Q: Which surface does this minibinder cover on the carbohydrate-binding family 9-like protein from Bacillota?

Target: MTLEEDRTYYLRENVTGAESEKCRFRCRFGKREAEFFFDVTDGDIISPFQEDNEDVWQGDAVEVFLSPDGDLTRYYELEVSPFGVRFWGEIAFSESMRVLKKLPPPFRAEVTRTKDGYAVHIRLPLSALKGFDRSAMKLNAFCLDRRTDGGQDLYALNPTRCDTFHKPQYILKIRTEKVEESL

Starting binder: MEKEYEVEIPGEGITMSSTNLEELQEKLDELGIDPDALVKLYVKEGSKTESYEVRAKDDLEEVIER

Here is the predicted structure of the unmutated complex.
């Protein structure tokens, strides 16, 4: 399965793959920036975080996993809360070990409240992506919806079919179109 | 069932997970962090999780065996 730029996708329930209207996702890779757009329907926003690199994933959040060169042994994880709190980490895999290192977020995030939830616009400089190769890059995208009962609903662009998003084989190749100059 | 070990080092912003405790210990030692730094160790087996607060200098296997 190959992801297309500038195409809107509905995220699916991550365990079952069931269709959902919970979250829409679109991406665009320009000359100097990647942009990610999420539209989330959520009546009960739960996110008690205020500082960069807190464990935003424990509440409502949107996420992108991005391998800049398609190497599935390493990728970046970015997260944004409904209040614009940011998380950025580098993930490295070996046969028996996964290592996450939190780093200062290099991206900007704008969160807008909507009638039915919130929208997130992420702008990530390509210069922050070590080894970036537009022809080889891969990504997956996710949405987390924390319920008031303490549970969490998981949604993914490419479902991992389990209770974790960290299955690198589900990170998708992107078909990119030529960047147009607009003035 | 196979155990999974997780080490969280809040002062460094690092989390490491492995099924191989010896490799996890070696990686922790390689980081060169403050030997007295707080480390949170989680041992996961099936649905059961045990947690420990230790120091970076501690031998993880010895902590678990207590």
């Amino acid at each position: 399965m190959t992801l297309e730029e500038d195409r809107t996708y509905y995220l699916r329930e991550n365990v079952t793959g069931a269709e959902s209207e919970k979250c829409r996702f679109r991406c665009r890779f320009g000359k100097r920036e990647a942009e990610f757009f999420f539209d989330v329907t959520d009546g009960d926003i739960i996110s008690p975080f205020q500082e960069d690199n807190e464990d935003v994933w424990q509440g409502d959040a949107v996420e992108v996993f991005l391998s800049p060169d398609g190497d599935l042994t390493r990728y970046y994880e970015l997260e944004v809360s409904p209040f614009g709190v940011r998380f950025w980490g580098e993930i490295a895999f070996s046969e028996s070990m996964r290592v996450l290192k939190k780093l200062p977020p290099p991206f900007r995030a704008e969160v807008t409240r909507t009638k039915d939830g919130y929208a997130v616009h992420i702008r990530l400089p390509l210069s922050a992506l070590k080894g970036f190769d537009r022809s080889a890059m891969k990504l997956n995208a996710f949405c987390l919806d924390r319920r008031t009962d303490g549970g969490q609903d998981l949604y993914a662009l490419n479902p991992t079919r389990c209770d974790t998003f960290h299955k690198p084989q589900y990170i998708l190749k992107i078909r990119t179109e030529k960047v147009e100059e607009s003035l | 069932m196979e155990k999974e070990y997780e080490v969280e080092i809040p002062g460094e912003g690092i989390t490491m997970s492995s099924t191989n405790l010896e490799e996890l210990q070696e990686k922790l030692d390689e980081l060169g962090i403050d030997p007295d730094a707080l480390v949170k160790l989680y041992v996961k087996e099936g649905s059961k999780t045990e947690s420990y607060e230790v120091r970076a200098k501690d031998d993880l296997e010895e902590v678990i065996e207590r």

A: Mainly the target strand from M97 to K102, which pairs with the binder's second strand through backbone hydrogen bonds. The binder's first helix meets target S96 and M97. All structures and binding outcomes here are computed, not measured.

Q: Binder S17 pairs with target R98, and binder K27 rests on target M97. Is S17G+K27Y predicted to bind better, worse or the same as the start, our first reference?

A: About the same, so the reference stays. G17 keeps the backbone bond, which needs no side chain. Y27 reaches target M97 and V99, and binder E4 and E6 gain salt bridges to target R98, without evident net benefit.

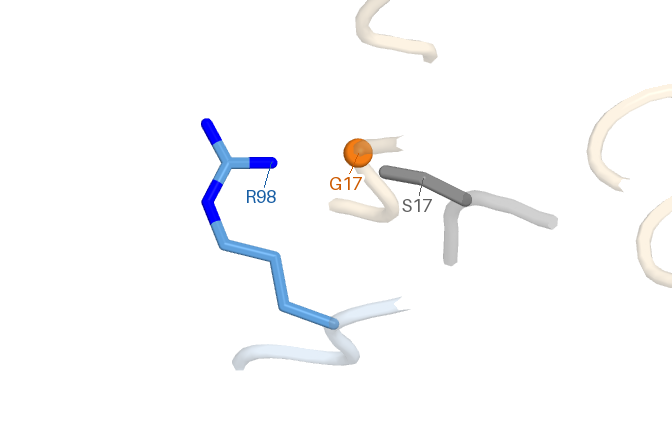
S17G beside target R98, with the old side chain gray, the new orange and target residues blue. Here and below, any dashes link polar atoms that lie close in one sampled model; a bond that most other predictions lack is treated as absent in the text.

Q: Binder S18 and E23 hydrogen-bond to target S96, and S18 touches target M97. Does S18K+E23V favour predicted binding or disfavour it?

A: It strongly disfavours it, and no reliable bound arrangement emerges. Lysine may be too long here, and valine cannot replace glutamate's hydrogen bond.

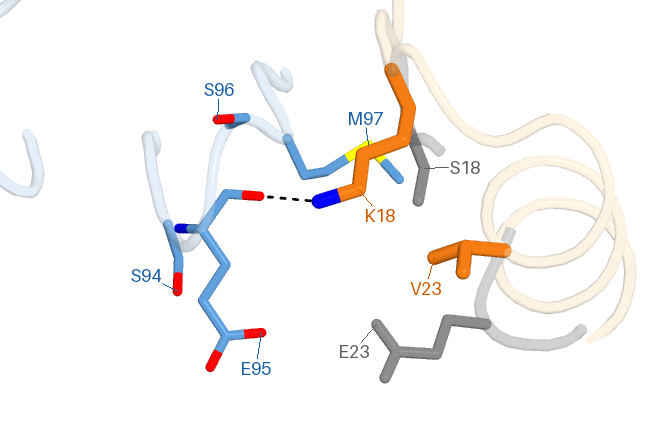
S18K+E23V near target S94, E95, S96 and M97.

Q: How would S17V+S18T, replacing the serines that bond to target R98 and S96, change the interaction?

A: It is predicted to strengthen it, and this candidate becomes the reference. The existing bonds survive, V17 lies against target R98, and T18 gains another hydrogen bond to target S96. Both residues are beta-branched, a shape that suits strands, so either could contribute.

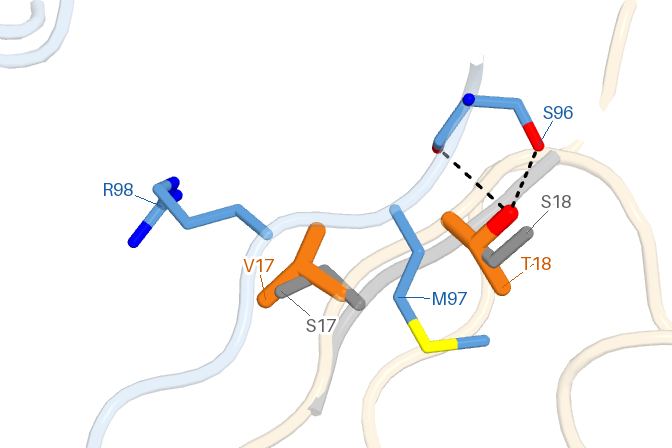
S17V+S18T with target S96, M97 and R98.

Q: Binder E12's backbone bonds to target K101, and V17 lies against target R98. With E12D+V17T, does the modelled binder hold on any differently?

A: Yes, it loses some hold. D12 only grazes target K101, whereas T17 keeps valine's contacts. That suggests the lost loop bond matters, though threonine's polarity may also cost something.

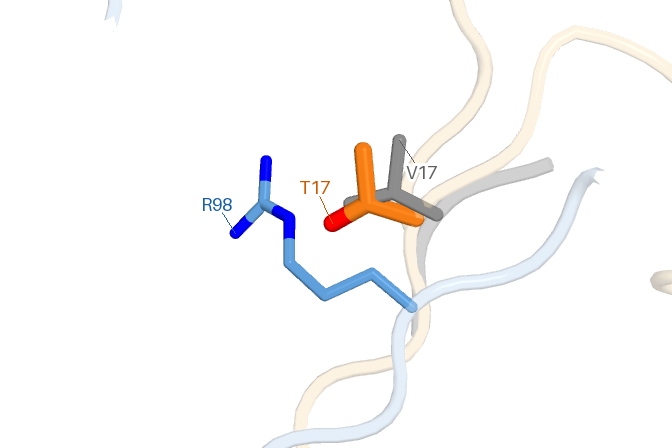
V17T beside target R98.

Q: Binder G13 and T15 pair with the backbone of target K102 and L100. What does G13A+T15M do to predicted affinity?

A: It lowers it. Both bonds persist and M15 gains packing against target W57 and L100, so the contacts don't explain the drop. Position 13 may need glycine's backbone freedom.

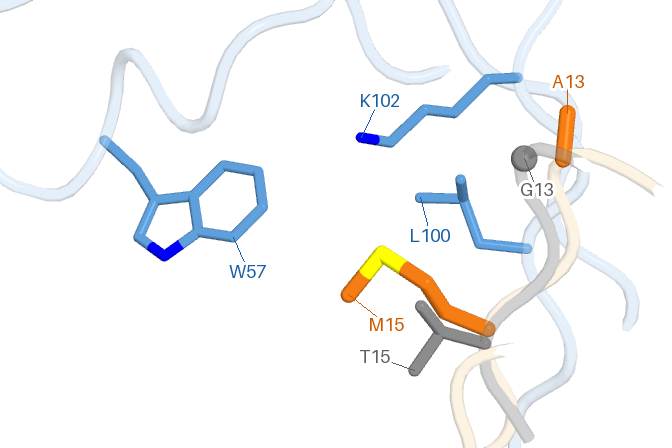
G13A+T15M with target W57, L100 and K102.

Q: Binder E12 bonds to target K101, while T18 and E23 both engage target S96 and M97. Is E12P+T18M+E23D better, worse or the same as the reference?

A: Far worse in the prediction, which cannot place the binder with confidence. Proline restricts the loop, methionine removes a hydroxyl and aspartate shortens the helix's reach; any could be responsible.

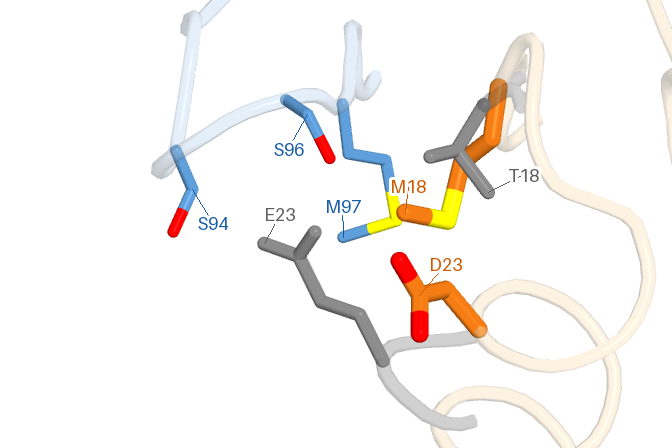
T18M+E23D near target S94, S96 and M97.

Q: E12I+L24I alters that loop contact with target K101 and a helix contact with target M97. Does it favour binding or disfavour it?

A: It is predicted to disfavour it. I24 still meets target M97, but I12 has no lasting contact, again suggesting that the loop matters.

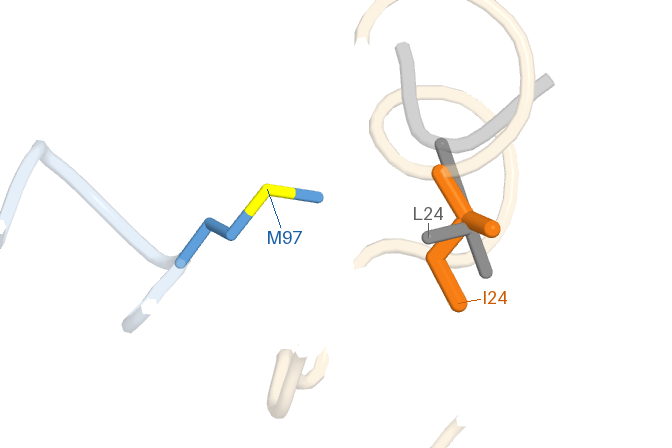
L24I beside target M97.

Q: Binder T15 pairs with target L100, and E23 touches target S96 and M97. How would T15I+E23L change the interaction?

A: It is expected to strengthen it, giving a new reference. I15 keeps the backbone bond and settles against target W57. L23 gives up the bond to target S96 but stays on M97, and binder E8 gains a salt bridge to target K102. Nonpolar side chains plausibly suit the tryptophan and methionine, though neither mutation is tested alone.

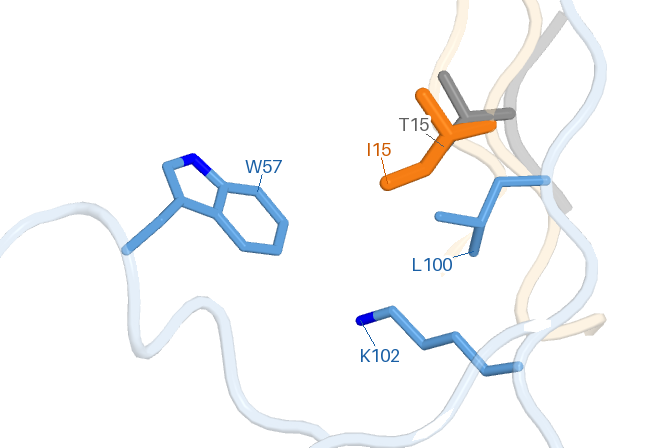
T15I with target W57, L100 and K102.

Q: Besides that salt bridge, binder E8 sits near the like-charged target D55. D29, in the first helix, and K40, in the third strand, make no stable contact. With E8D+D29N+K40I, does the binder hold on differently?

A: Yes, it is predicted to hold on better, and all three mutations enter the reference. The contacts don't explain why: D8 loses the salt bridge and remains near target D55, while N29 and I40 stay off the interface.

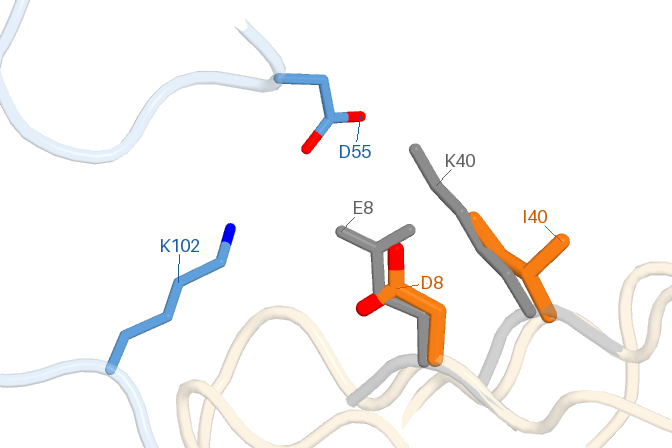
E8D+K40I, with target D55 and K102 shown.

Q: Binder L31, in the first helix, and E50 and S51, in the fourth strand, lack lasting target contacts. Tell me what L31F+E50I+S51T does to affinity.

A: It lowers the computed affinity. None of the replacements engages the target either, so the cause may be indirect, perhaps in the binder's own packing.

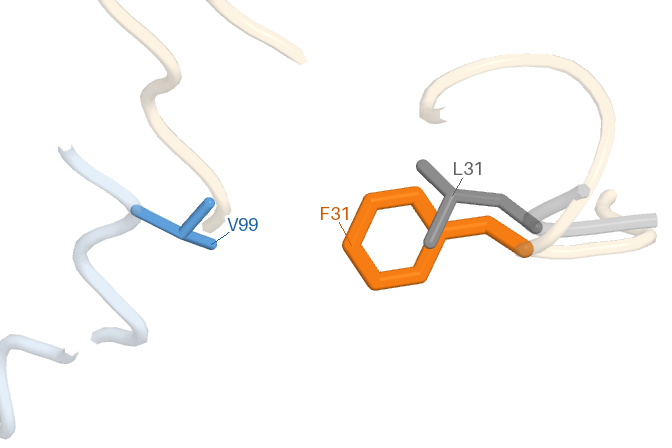
L31F, with target V99 shown.

Q: Binder E26, in the first helix, and A37, in a loop, are also off the interface. Is E26A+A37T better, worse or the same?

A: About the same in predicted binding, so the reference stands. Neither new residue forms a consistent target contact, which probably explains the tolerance.

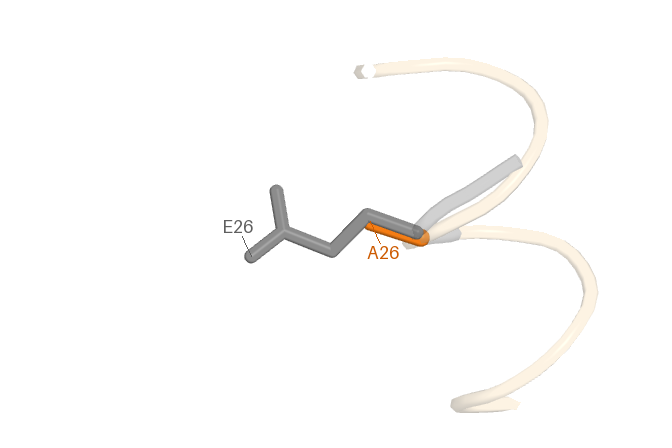
E26A, with no target residue close enough to draw.

Q: Binder T18 bonds to target S96 and touches M97, while the binder's loop residue T19 brushes that serine. Does T18P+T19A favour binding or disfavour it?

A: It heavily disfavours predicted binding, and the binder shifts. P18 touches target S96 without hydrogen bonds, and A19 loses contact. Binder I14 now pairs with target L100, while the bonds to target K101 and K102 disappear. Proline, lacking both a hydroxyl and a backbone NH, probably upsets the strand's alignment.

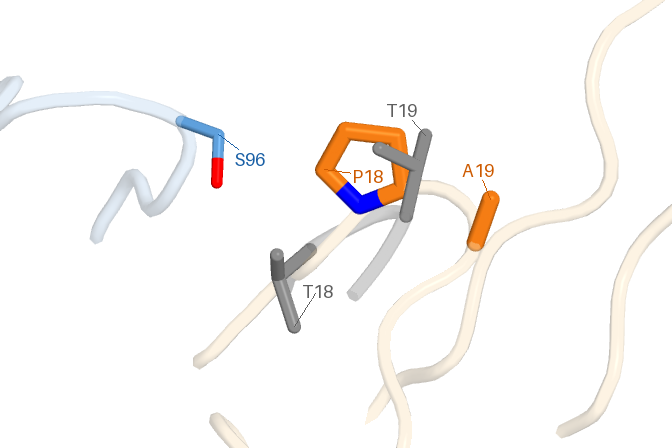
T18P+T19A near target S96, with the old binder laid onto the new pose.

Q: Binder I15 pairs with target L100, and M16 rests on target V99. How would I15T+M16Y change the interaction?

A: It would greatly weaken it, by prediction. T15 keeps the backbone bond and Y16 spans target M97 and V99, but binder E12 loses its bond to target K101, and a new salt bridge from binder E4 to target R98 doesn't compensate. Tyrosine may crowd the strand, and threonine offers less nonpolar surface.

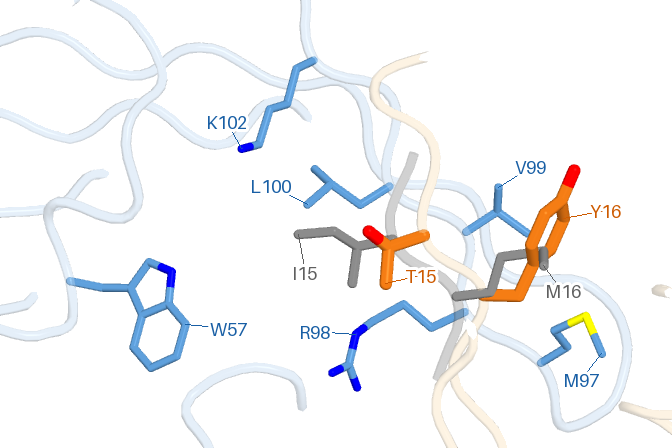
I15T+M16Y with target W57, M97, R98, V99, L100 and K102.

Q: Binder G13 pairs with target K102, and L23 leans on target M97. If we swap in G13P+L23Y, does the hold change?

A: Yes, the modelled hold is much weaker. P13 keeps the pairing and packs against target K102, Y23 stays on target M97, and binder E4 bridges to target R98. However, E12's bond to target K101 goes, perhaps because proline distorts the adjoining loop.

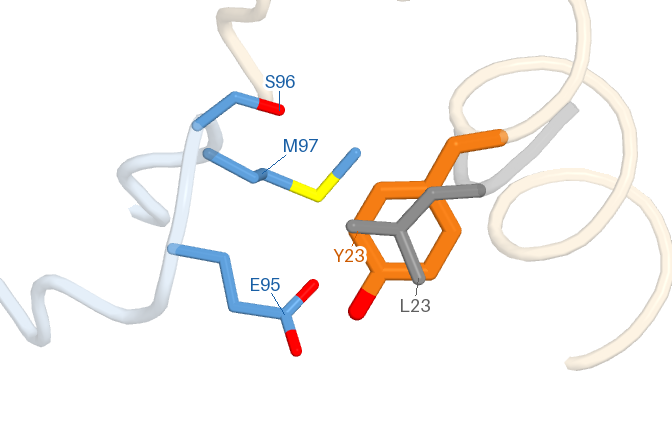
L23Y near target E95, S96 and M97.

Q: Binder I14 lies against target K101, and T18 engages target S96 and M97. What does I14L+T18M do to expected affinity?

A: It lowers it. L14 touches target V99 as well as K101, but M18 loses the bonds to target S96. It still contacts target M97 while binder L23 no longer does, suggesting that the longer side chain displaces the leucine.

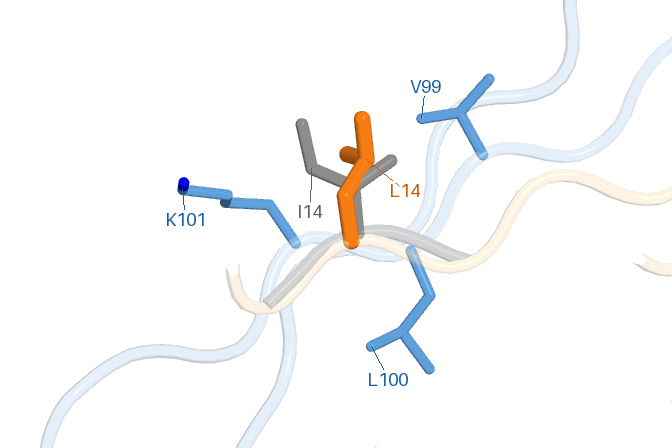
I14L with target V99, L100 and K101.

Q: Which design is best overall?

A: The one carrying E8D+T15I+S17V+S18T+E23L+D29N+K40I. It has a confidently modelled interface and is predicted to bind far better than the start.

Final binder: MEKEYEVDIPGEGIIMVTTNLELLQEKLNELGIDPDALVILYVKEGSKTESYEVRAKDDLEEVIER

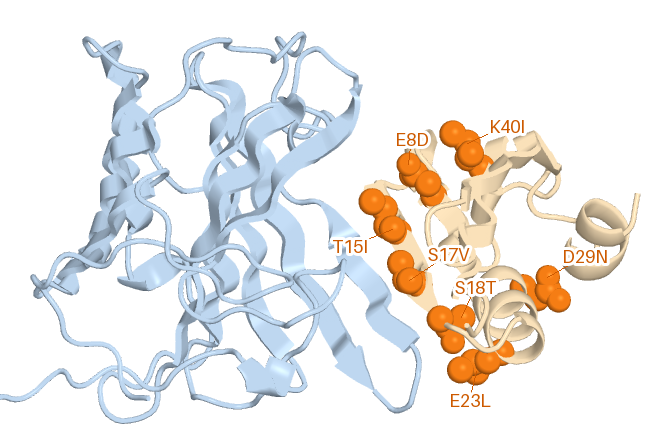
The final complex, with the target pale blue, the binder pale orange and side chains that differ from the start as orange spheres.

Q: What does this target want from a binder?

A: The predictions favour a strand whose positions 13, 15 and 17 pair with target K102, L100 and R98. They favour nonpolar side chains along it, as in binder I14, I15, M16 and V17, followed by a small hydroxyl-bearing residue, T18, for target S96. From the helix, binder L23, L24 and K27 supply aliphatic surface against target M97.

They also favour keeping binder E12 and G13, and avoiding proline in the pairing strand, long side chains at 18 and tyrosine at 16. Because every candidate combines mutations, these single-position preferences remain inferences.